# Designing a minibinder for a Myxococcales carrier domain

The starting design is a helical minibinder of 92 residues that the prediction cannot place against its target with any confidence. That target is a carrier domain-containing protein from a Myxococcales bacterium, possibly one domain of a longer chain. All structures and changes in binding described here are computed, and none is confirmed by measurement.

Target sequence: MNHTAEHIERLLLKEIADVCPELSASELRVDASLTADLGLDSLCLTSLFSMIKREIGAIELSSWFIRASNSGIDTIASLAEHLACAAQRRAA

Starting design: SRKELFRKQFSATKRLLKKLFKQKRPSQIIDAFLLLFVFYKAAMKLAEGDEEEQEEIEEDFNKVFKKMAREVEKEVKDDDELVEELRALIEQ

This is the structural model for those sequences.
């Protein structure tokens, strides 16, 4: 399988560091909330979502992101797990 | 504070959406509208118990929604699943 959760985590970390260079390495924890802890602004989030659609595919993000942000689990790790599962379902 | 963070993100997302609309960048308008809804819901949740603040946030969201709804539907007319998902999330 080409899209493991670990591979996707690395892609997300790289993209977030690229679009938000003010974040330190210690702030880029995979268990930190994208919105509440990392404070990614809308431009950064839009760029991140565009990268996901380009590199992984047109995977449904909206329902997951709303539920995850409401619960405070909109983390890099949770997003990567969601994307890995969704990518495998599409390939099947 | 998280309350100030989400209010700031809601306002920034409104500005981003207006910018994308003026620039005729339809591929990103949907992502920005999704983010507007996410930050609206987060701001409303954190304003729980402050009825005046909630009314202000809701009125600002409704103004943007009414103004952009027709254009959003035009940009997603070929993706009926996304339109249904956005409408369902707004009603939650």

Each step makes mutations in the parent sequence, meaning the best design so far, and compares the variant with it. Mutations are always in the binder, and target residues are marked as the target's.

## Step 1: Q28H and L89I

How does this variant stack up against the parent sequence on predicted binding?

Result: Behind it. Neither the histidine in helix 2 nor the isoleucine in helix 4 gives the binder a settled position, so there are no reliable contacts to explain the decline. The starting design remains the parent sequence.

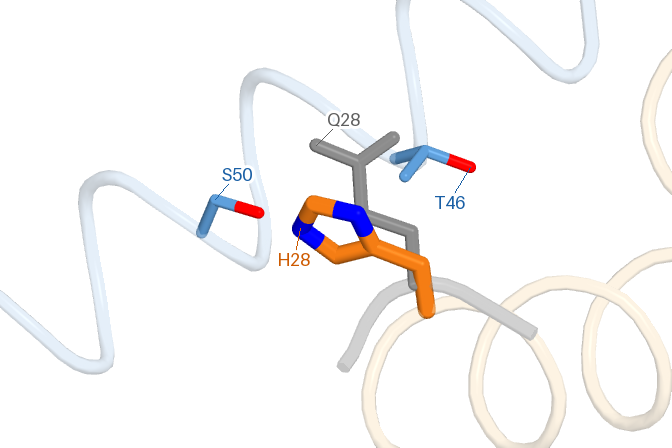
Q28H is shown with target T46 and S50; in the close-ups, old side chains are gray, new ones orange and target residues blue. Only one of the repeated predictions is pictured each time, with dashes for its possible hydrogen bonds; the text goes by what most predictions agree on, which may be fewer bonds.

## Step 2: E4A, L5R, F21L and E81D

True or false: these mutations boost predicted affinity.

Result: True, by a large margin, and all four are carried forward. The binder now has a defined position. Along helix 2, D31 forms a salt bridge with target K53, while L34 and L35 meet a hydrophobic patch around target F65.

Of the new residues, only R5 reaches the target, grazing its A36. A4, L21 and D81 make no lasting contact. The benefit may be indirect, and no single mutation can take the credit.

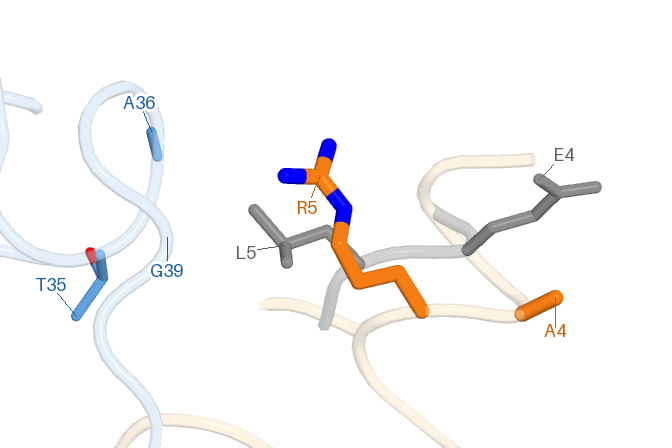
L5R and E4A are shown with target T35, A36 and G39.

## Step 3: R5W, F6W, D31E and K45D

Could you say whether these changes are predicted to favor binding?

Result: No, they are strongly unfavorable, and the binder's position becomes uncertain. In the parent sequence, R5 and F6 brush target A36 and T35, respectively, where tryptophans may be too bulky. D31 lies against target F49 and pairs with target K53; glutamate keeps the charge but lengthens the reach. K45 donates a hydrogen bond to the backbone of target N70, which aspartate cannot do. Any of these could contribute.

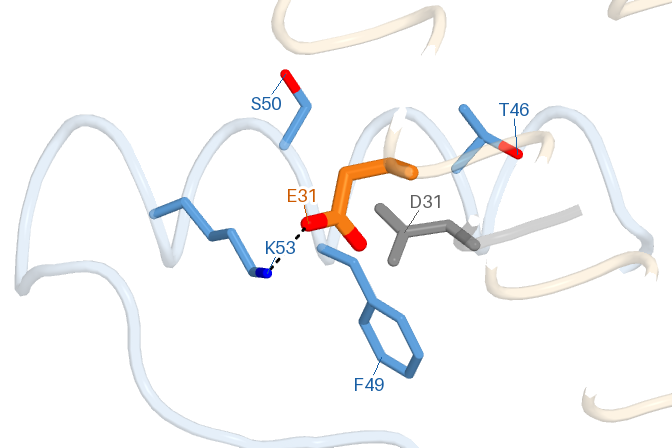
D31E is shown with target T46, F49, S50 and K53.

## Step 4: F6S, Q9Y, D31F and K45S

Briefly: what happens to predicted binding?

Result: It is badly impaired, and no dependable placement remains. Phenylalanine at 31 cannot form the salt bridge to target K53, and serine at 45 is probably too short to reach the target's N70 backbone. F6 and Q9 make only light contacts in the parent sequence, around target T35 and G39 to D41, but their replacements may share the blame.

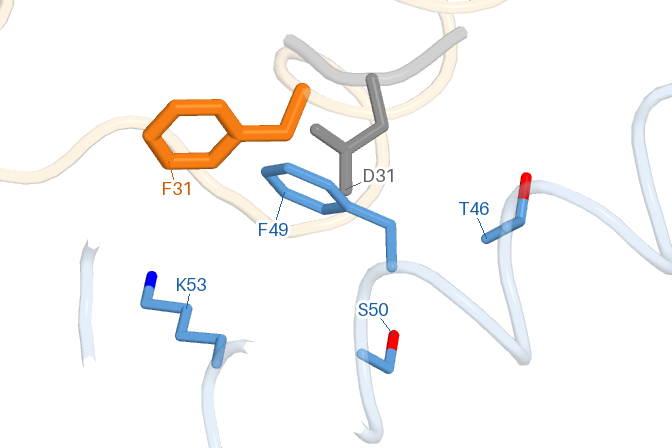
D31F is shown with target T46, F49, S50 and K53.

## Step 5: D31S, L34F, L35I and L46E

Where does this variant stand against the parent sequence in predicted affinity?

Result: Far behind it. S31 merely grazes target K53, giving up the salt bridge and the contact with target F49. F34 keeps target S62 and I66, and I35 keeps target S42 and L45 while adding F49, but both lose target F65. Position 46 has no lasting contact before or after.

Elsewhere, L89 leaves target S62, while Q9 and F39 settle against target D41 and L45, respectively. These gains apparently cannot offset the losses along helix 2.

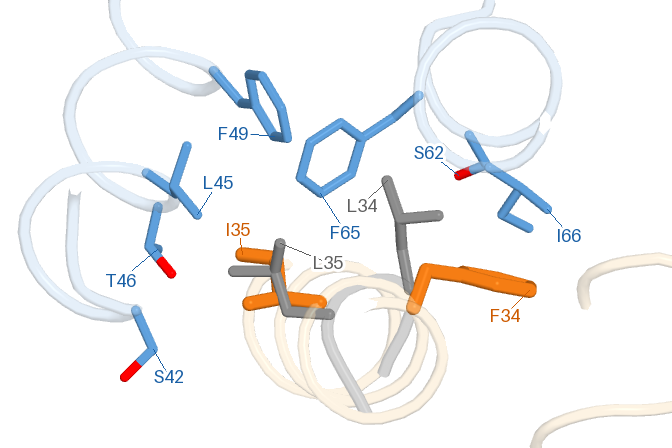
L35I and L34F are shown with target S42, L45, T46, F49, S62, F65 and I66.

## Step 6: Q28N, L34A, F39S and K41F

True or false: this set raises the computed affinity.

Result: False; it drops sharply, and the binder has no settled position. Q28 hydrogen-bonds to target S50 in the parent sequence, and asparagine may fall short. L34A and F39S strip hydrophobic surface from beside target I66 and L45, respectively, while K41F puts a rigid ring where lysine skims target I66. Thinner packing is a plausible cause.

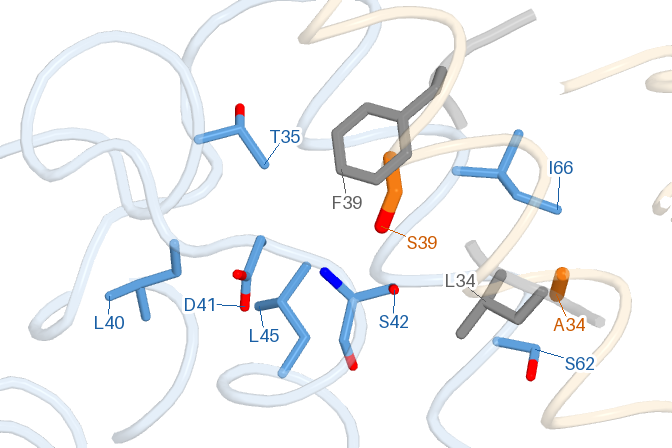
L34A and F39S are shown with target T35, L40, D41, S42, L45, S62 and I66.

## Step 7: F37M and L89F

Would you expect these mutations to favor binding?

Result: They are predicted to be very unfavorable, leaving the placement in doubt. In the parent sequence, F37 only brushes target I66, and L89 rests against target S62. Both replacements are hydrophobic, so shape may be the problem, perhaps a ring at 89 crowding the small serine.

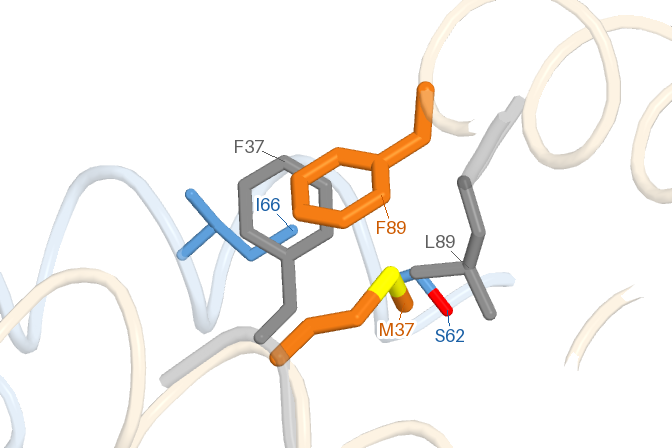
L89F and F37M are laid onto the parent sequence's pose, with target S62 and I66.

## Step 8: R2A and L16F

In short: what is the predicted effect on binding?

Result: It is much weaker, and the complex is no longer reliably modelled. R2 only grazes target A36, whereas L16 nestles against target S42 and L43. A broad ring may fit that spot poorly, although the loss of the arginine is not tested separately.

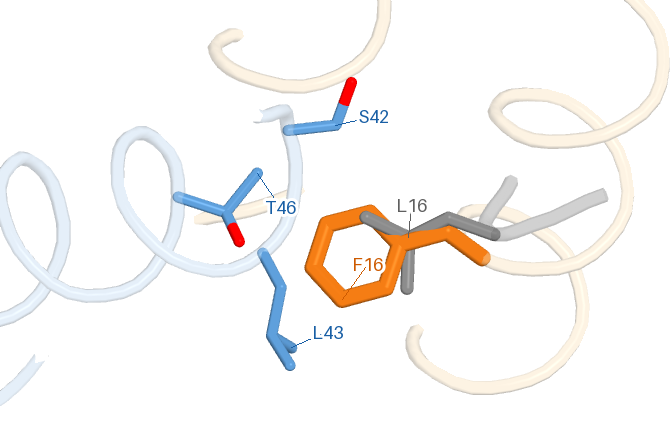
L16F is laid onto the parent sequence's pose, with target S42, L43 and T46.

## Step 9: F37V and A42L

How does this pair compare with the parent sequence on modelled binding?

Result: Ahead of it, and both mutations are kept. A42 has no lasting contact, but leucine reaches target T35 and S69. V37 touches target I66 lightly, as the phenylalanine does, and neighboring V38 now presses against that isoleucine. The gain plausibly comes from fuller packing along helix 2, though the two mutations cannot be credited separately.

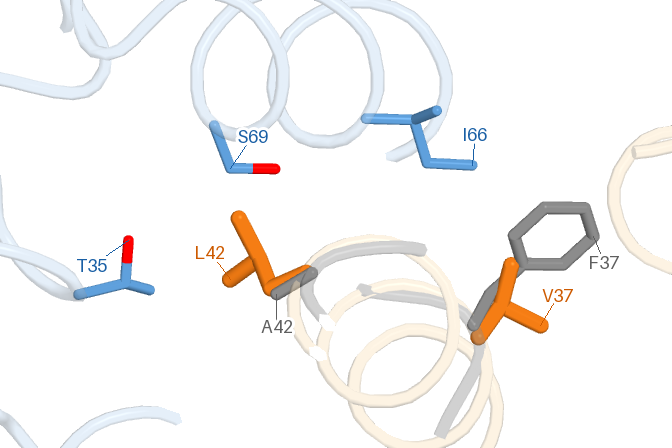
A42L and F37V are shown with target T35, I66 and S69.

## Step 10: T13N and L42F

True or false: these changes strengthen predicted binding.

Result: False; it weakens greatly, and the binder cannot be placed reliably. In the parent sequence, T13 both touches and hydrogen-bonds to target S42. Asparagine can also form hydrogen bonds, but with different geometry and without threonine's methyl group. Phenylalanine at 42 may also overfill the space that leucine occupies by target T35 and S69.

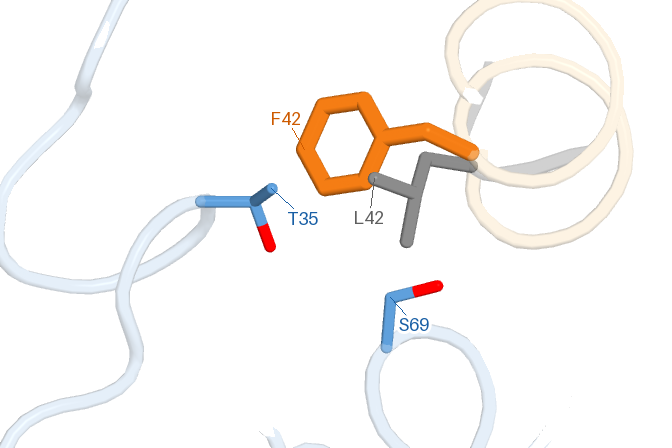
L42F is laid onto the parent sequence's pose, with target T35 and S69.

## Step 11: D31Y and L35I

Are these mutations favorable for binding, according to the prediction?

Result: No, they are markedly unfavorable, and the position is again uncertain. Tyrosine removes the charge that pairs with target K53. Isoleucine branches closer to the backbone than leucine, which may spoil the fit against target S42, L45 and F65. Every replacement of D31 so far accompanies a large decline, though always alongside other mutations.

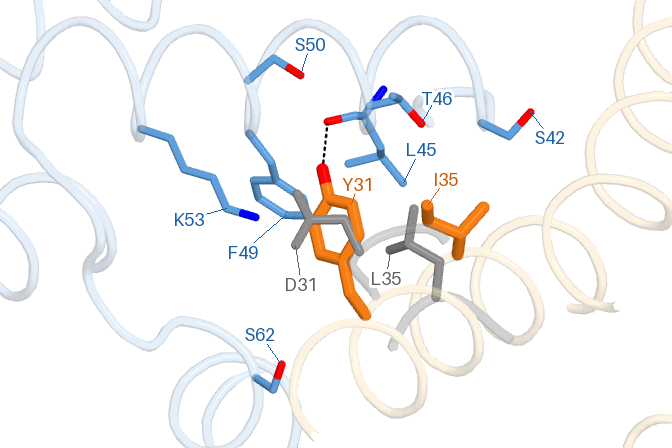
L35I and D31Y are shown with target S42, L45, T46, F49, S50, K53 and S62.

## Step 12: R2E and L86Y

Briefly: what do these do to computed binding?

Result: They improve it, and both join the parent sequence. Neither position holds a lasting contact with the target before or after. Some packing even disappears, between F6 and target T35, L34 and target F65, and E85 and target S62. The contacts do not explain this gain.

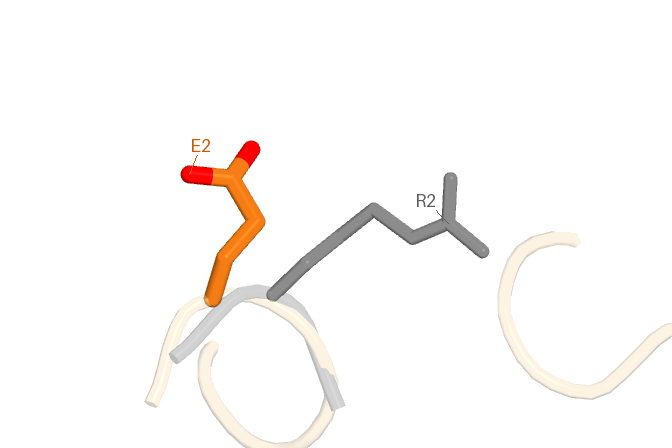
R2E is shown, with no target residue close enough to be drawn.

## Step 13: F6L and F39M

How does this variant measure up to the parent sequence in predicted binding?

Result: Far behind it. F6 brushes target T35 and A36, and F39 lies against target L45, but neither replacement keeps a stable contact. R5 also loses its hydrogen bond to the target's A36 backbone, and T13 its packing against target S42. The rings may both cover the target and help hold helix 1 in place.

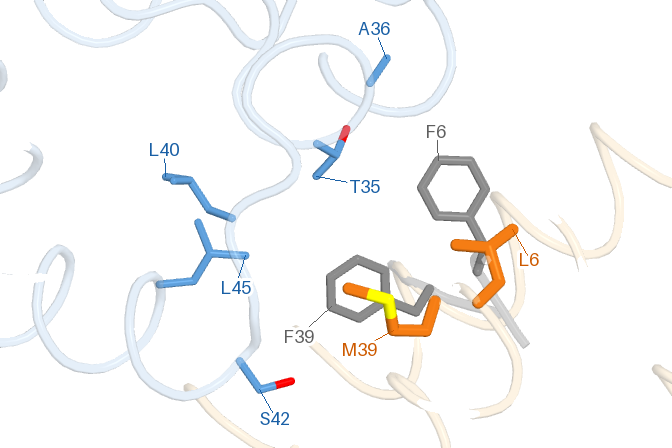
F39M and F6L are shown with target T35, A36, L40, S42 and L45.

## Step 14: A12G and K63R

True or false: affinity is expected to rise with these mutations.

Result: False; it is predicted to fall. Position 12 skims target S42 either way, position 63 in helix 3 has no lasting contact, and L34 even regains target F65. The contacts offer no explanation, though glycine's flexibility could loosen helix 1.

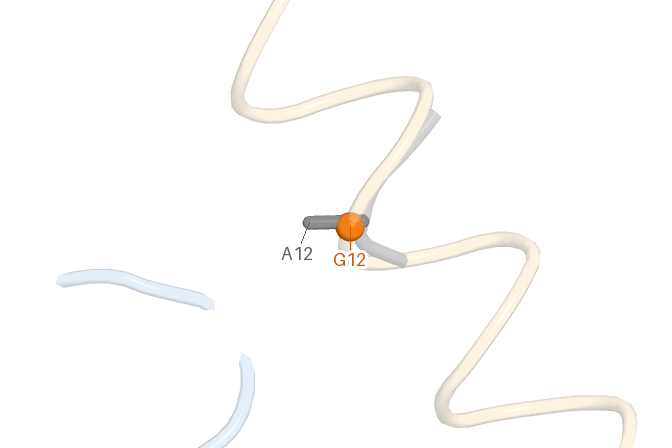
A12G is shown, with no target residue near enough to be drawn.

## Step 15: F6L, A12G, L16K and L42A

Could this combination be favorable for predicted binding?

Result: It is highly unfavorable, with no trustworthy placement. L16K brings a charge to a leucine's contact with target S42 and L43, and L42A removes the side chain that reaches target T35. F6L and A12G trim light contacts with target T35, A36 and S42, and each already appears in a poorer variant. The damage may be cumulative.

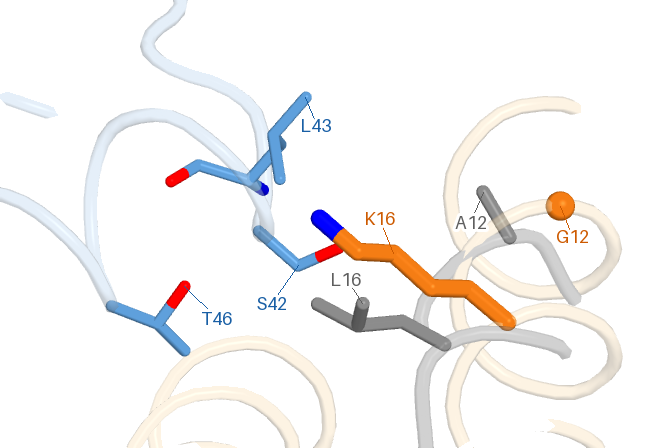
L16K and A12G are laid onto the parent sequence's pose, with target S42, L43 and T46.

## Step 16: Q9W, L34F, K41Q and K45Y

How does modelled binding respond?

Result: It suffers greatly, and the binder's position is unresolved. Large rings replace Q9 against target D41, L34 against target S62 and I66, and K45 at the target's N70 backbone. K41Q shortens a side chain lying along target I66. Crowding and the loss of the lysine's hydrogen bond are both possible causes.

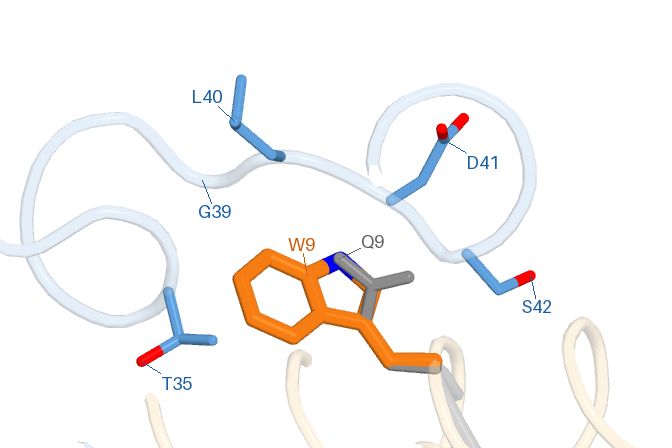
Q9W is laid onto the parent sequence's pose, with target T35, G39, L40, D41 and S42.

## Step 17: A12V and V38G

Where does the prediction put this variant's binding relative to the parent sequence?

Result: Far behind. V38 sits snugly against target F65 and I66, which glycine only grazes. V12 touches target S42 as lightly as alanine does. Nearby, R5 moves its hydrogen bond from the backbone of target A36 to that of T35, and Q9 gains hydrogen bonds to target S42 as T13 loses its packing there. The new polar contacts seem a poor exchange for hydrophobic packing.

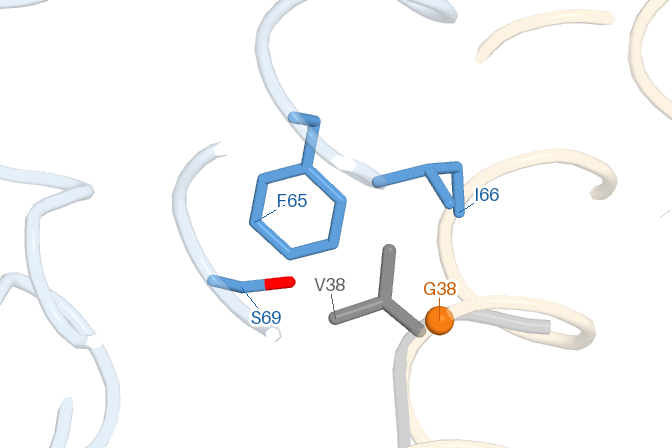
V38G is shown with target F65, I66 and S69.

## Step 18: R5K and L35Y

True or false: this pair increases predicted affinity.

Result: False; it goes down, and the parent sequence stays. K5 preserves the hydrogen bond to the target's A36 backbone. Y35 keeps leucine's contacts, adds target T46 and F49, and hydrogen-bonds to the backbone of target L45 and T46. F6, L34 and L42 also gain packing against target T35, F65 and S69, respectively. The contacts do not account for the decline, a reminder that a more extensive interface need not be a better one.

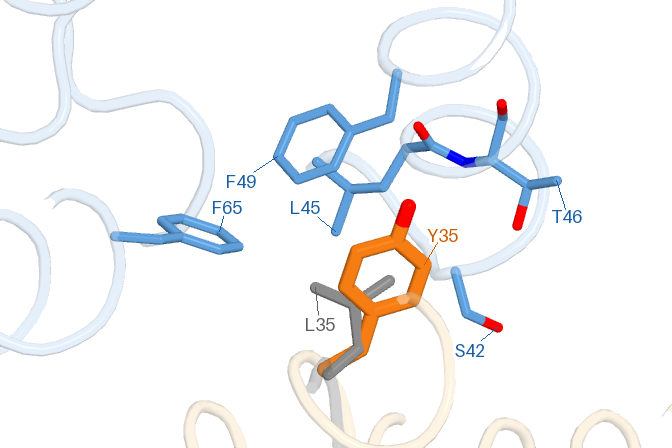
L35Y is shown with target S42, L45, T46, F49 and F65.

## The final design

The best design comes from step 12 and carries R2E, E4A, L5R, F21L, F37V, A42L, E81D and L86Y. It is predicted to bind far better than the start, with a confidently modelled interface.

Final sequence: SEKARFRKQFSATKRLLKKLLKQKRPSQIIDAFLLLVVFYKLAMKLAEGDEEEQEEIEEDFNKVFKKMAREVEKEVKDDDDLVEEYRALIEQ

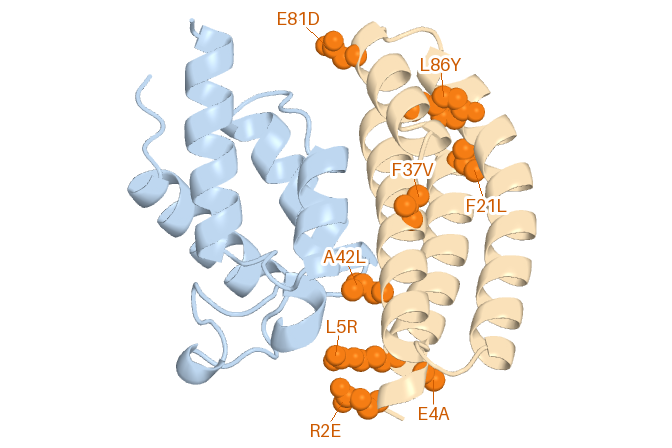
The final complex has the target in pale blue, the binder in pale orange and the side chains that differ from the start as orange spheres.

## What this target wants

The predictions favor a hydrophobic face on helix 2, made mostly of medium-sized side chains. L34, V37 and V38 gather around target I66, L35 and V38 meet target F65, L35 and F39 cover target L45, and L42 reaches target T35. The stem of K41 also lies along target I66.

Polar residues flank this face. At one end, the short acidic D31 pairs with target K53, to which S27 also hydrogen-bonds. At the other, the long K45 donates a hydrogen bond to the target's N70 backbone.

Helix 1 adds R5 at the target's A36 backbone, Q9 against target D41, and compact T13 and L16 against target S42. Near the binder's C-terminus, L89 meets target S62 and Q92 meets target I66. E85 sits near the like-charged target E60, a possible weak point that no step tests.

The predictions disfavor variants that replace D31 or K45, put rings at 9, 16, 34, 35, 42 or 89, give up the phenylalanines at 6 and 39, or introduce glycine at 12 or 38. Every variant combines several mutations, so these preferences are inferences from patterns, and no position is tested alone.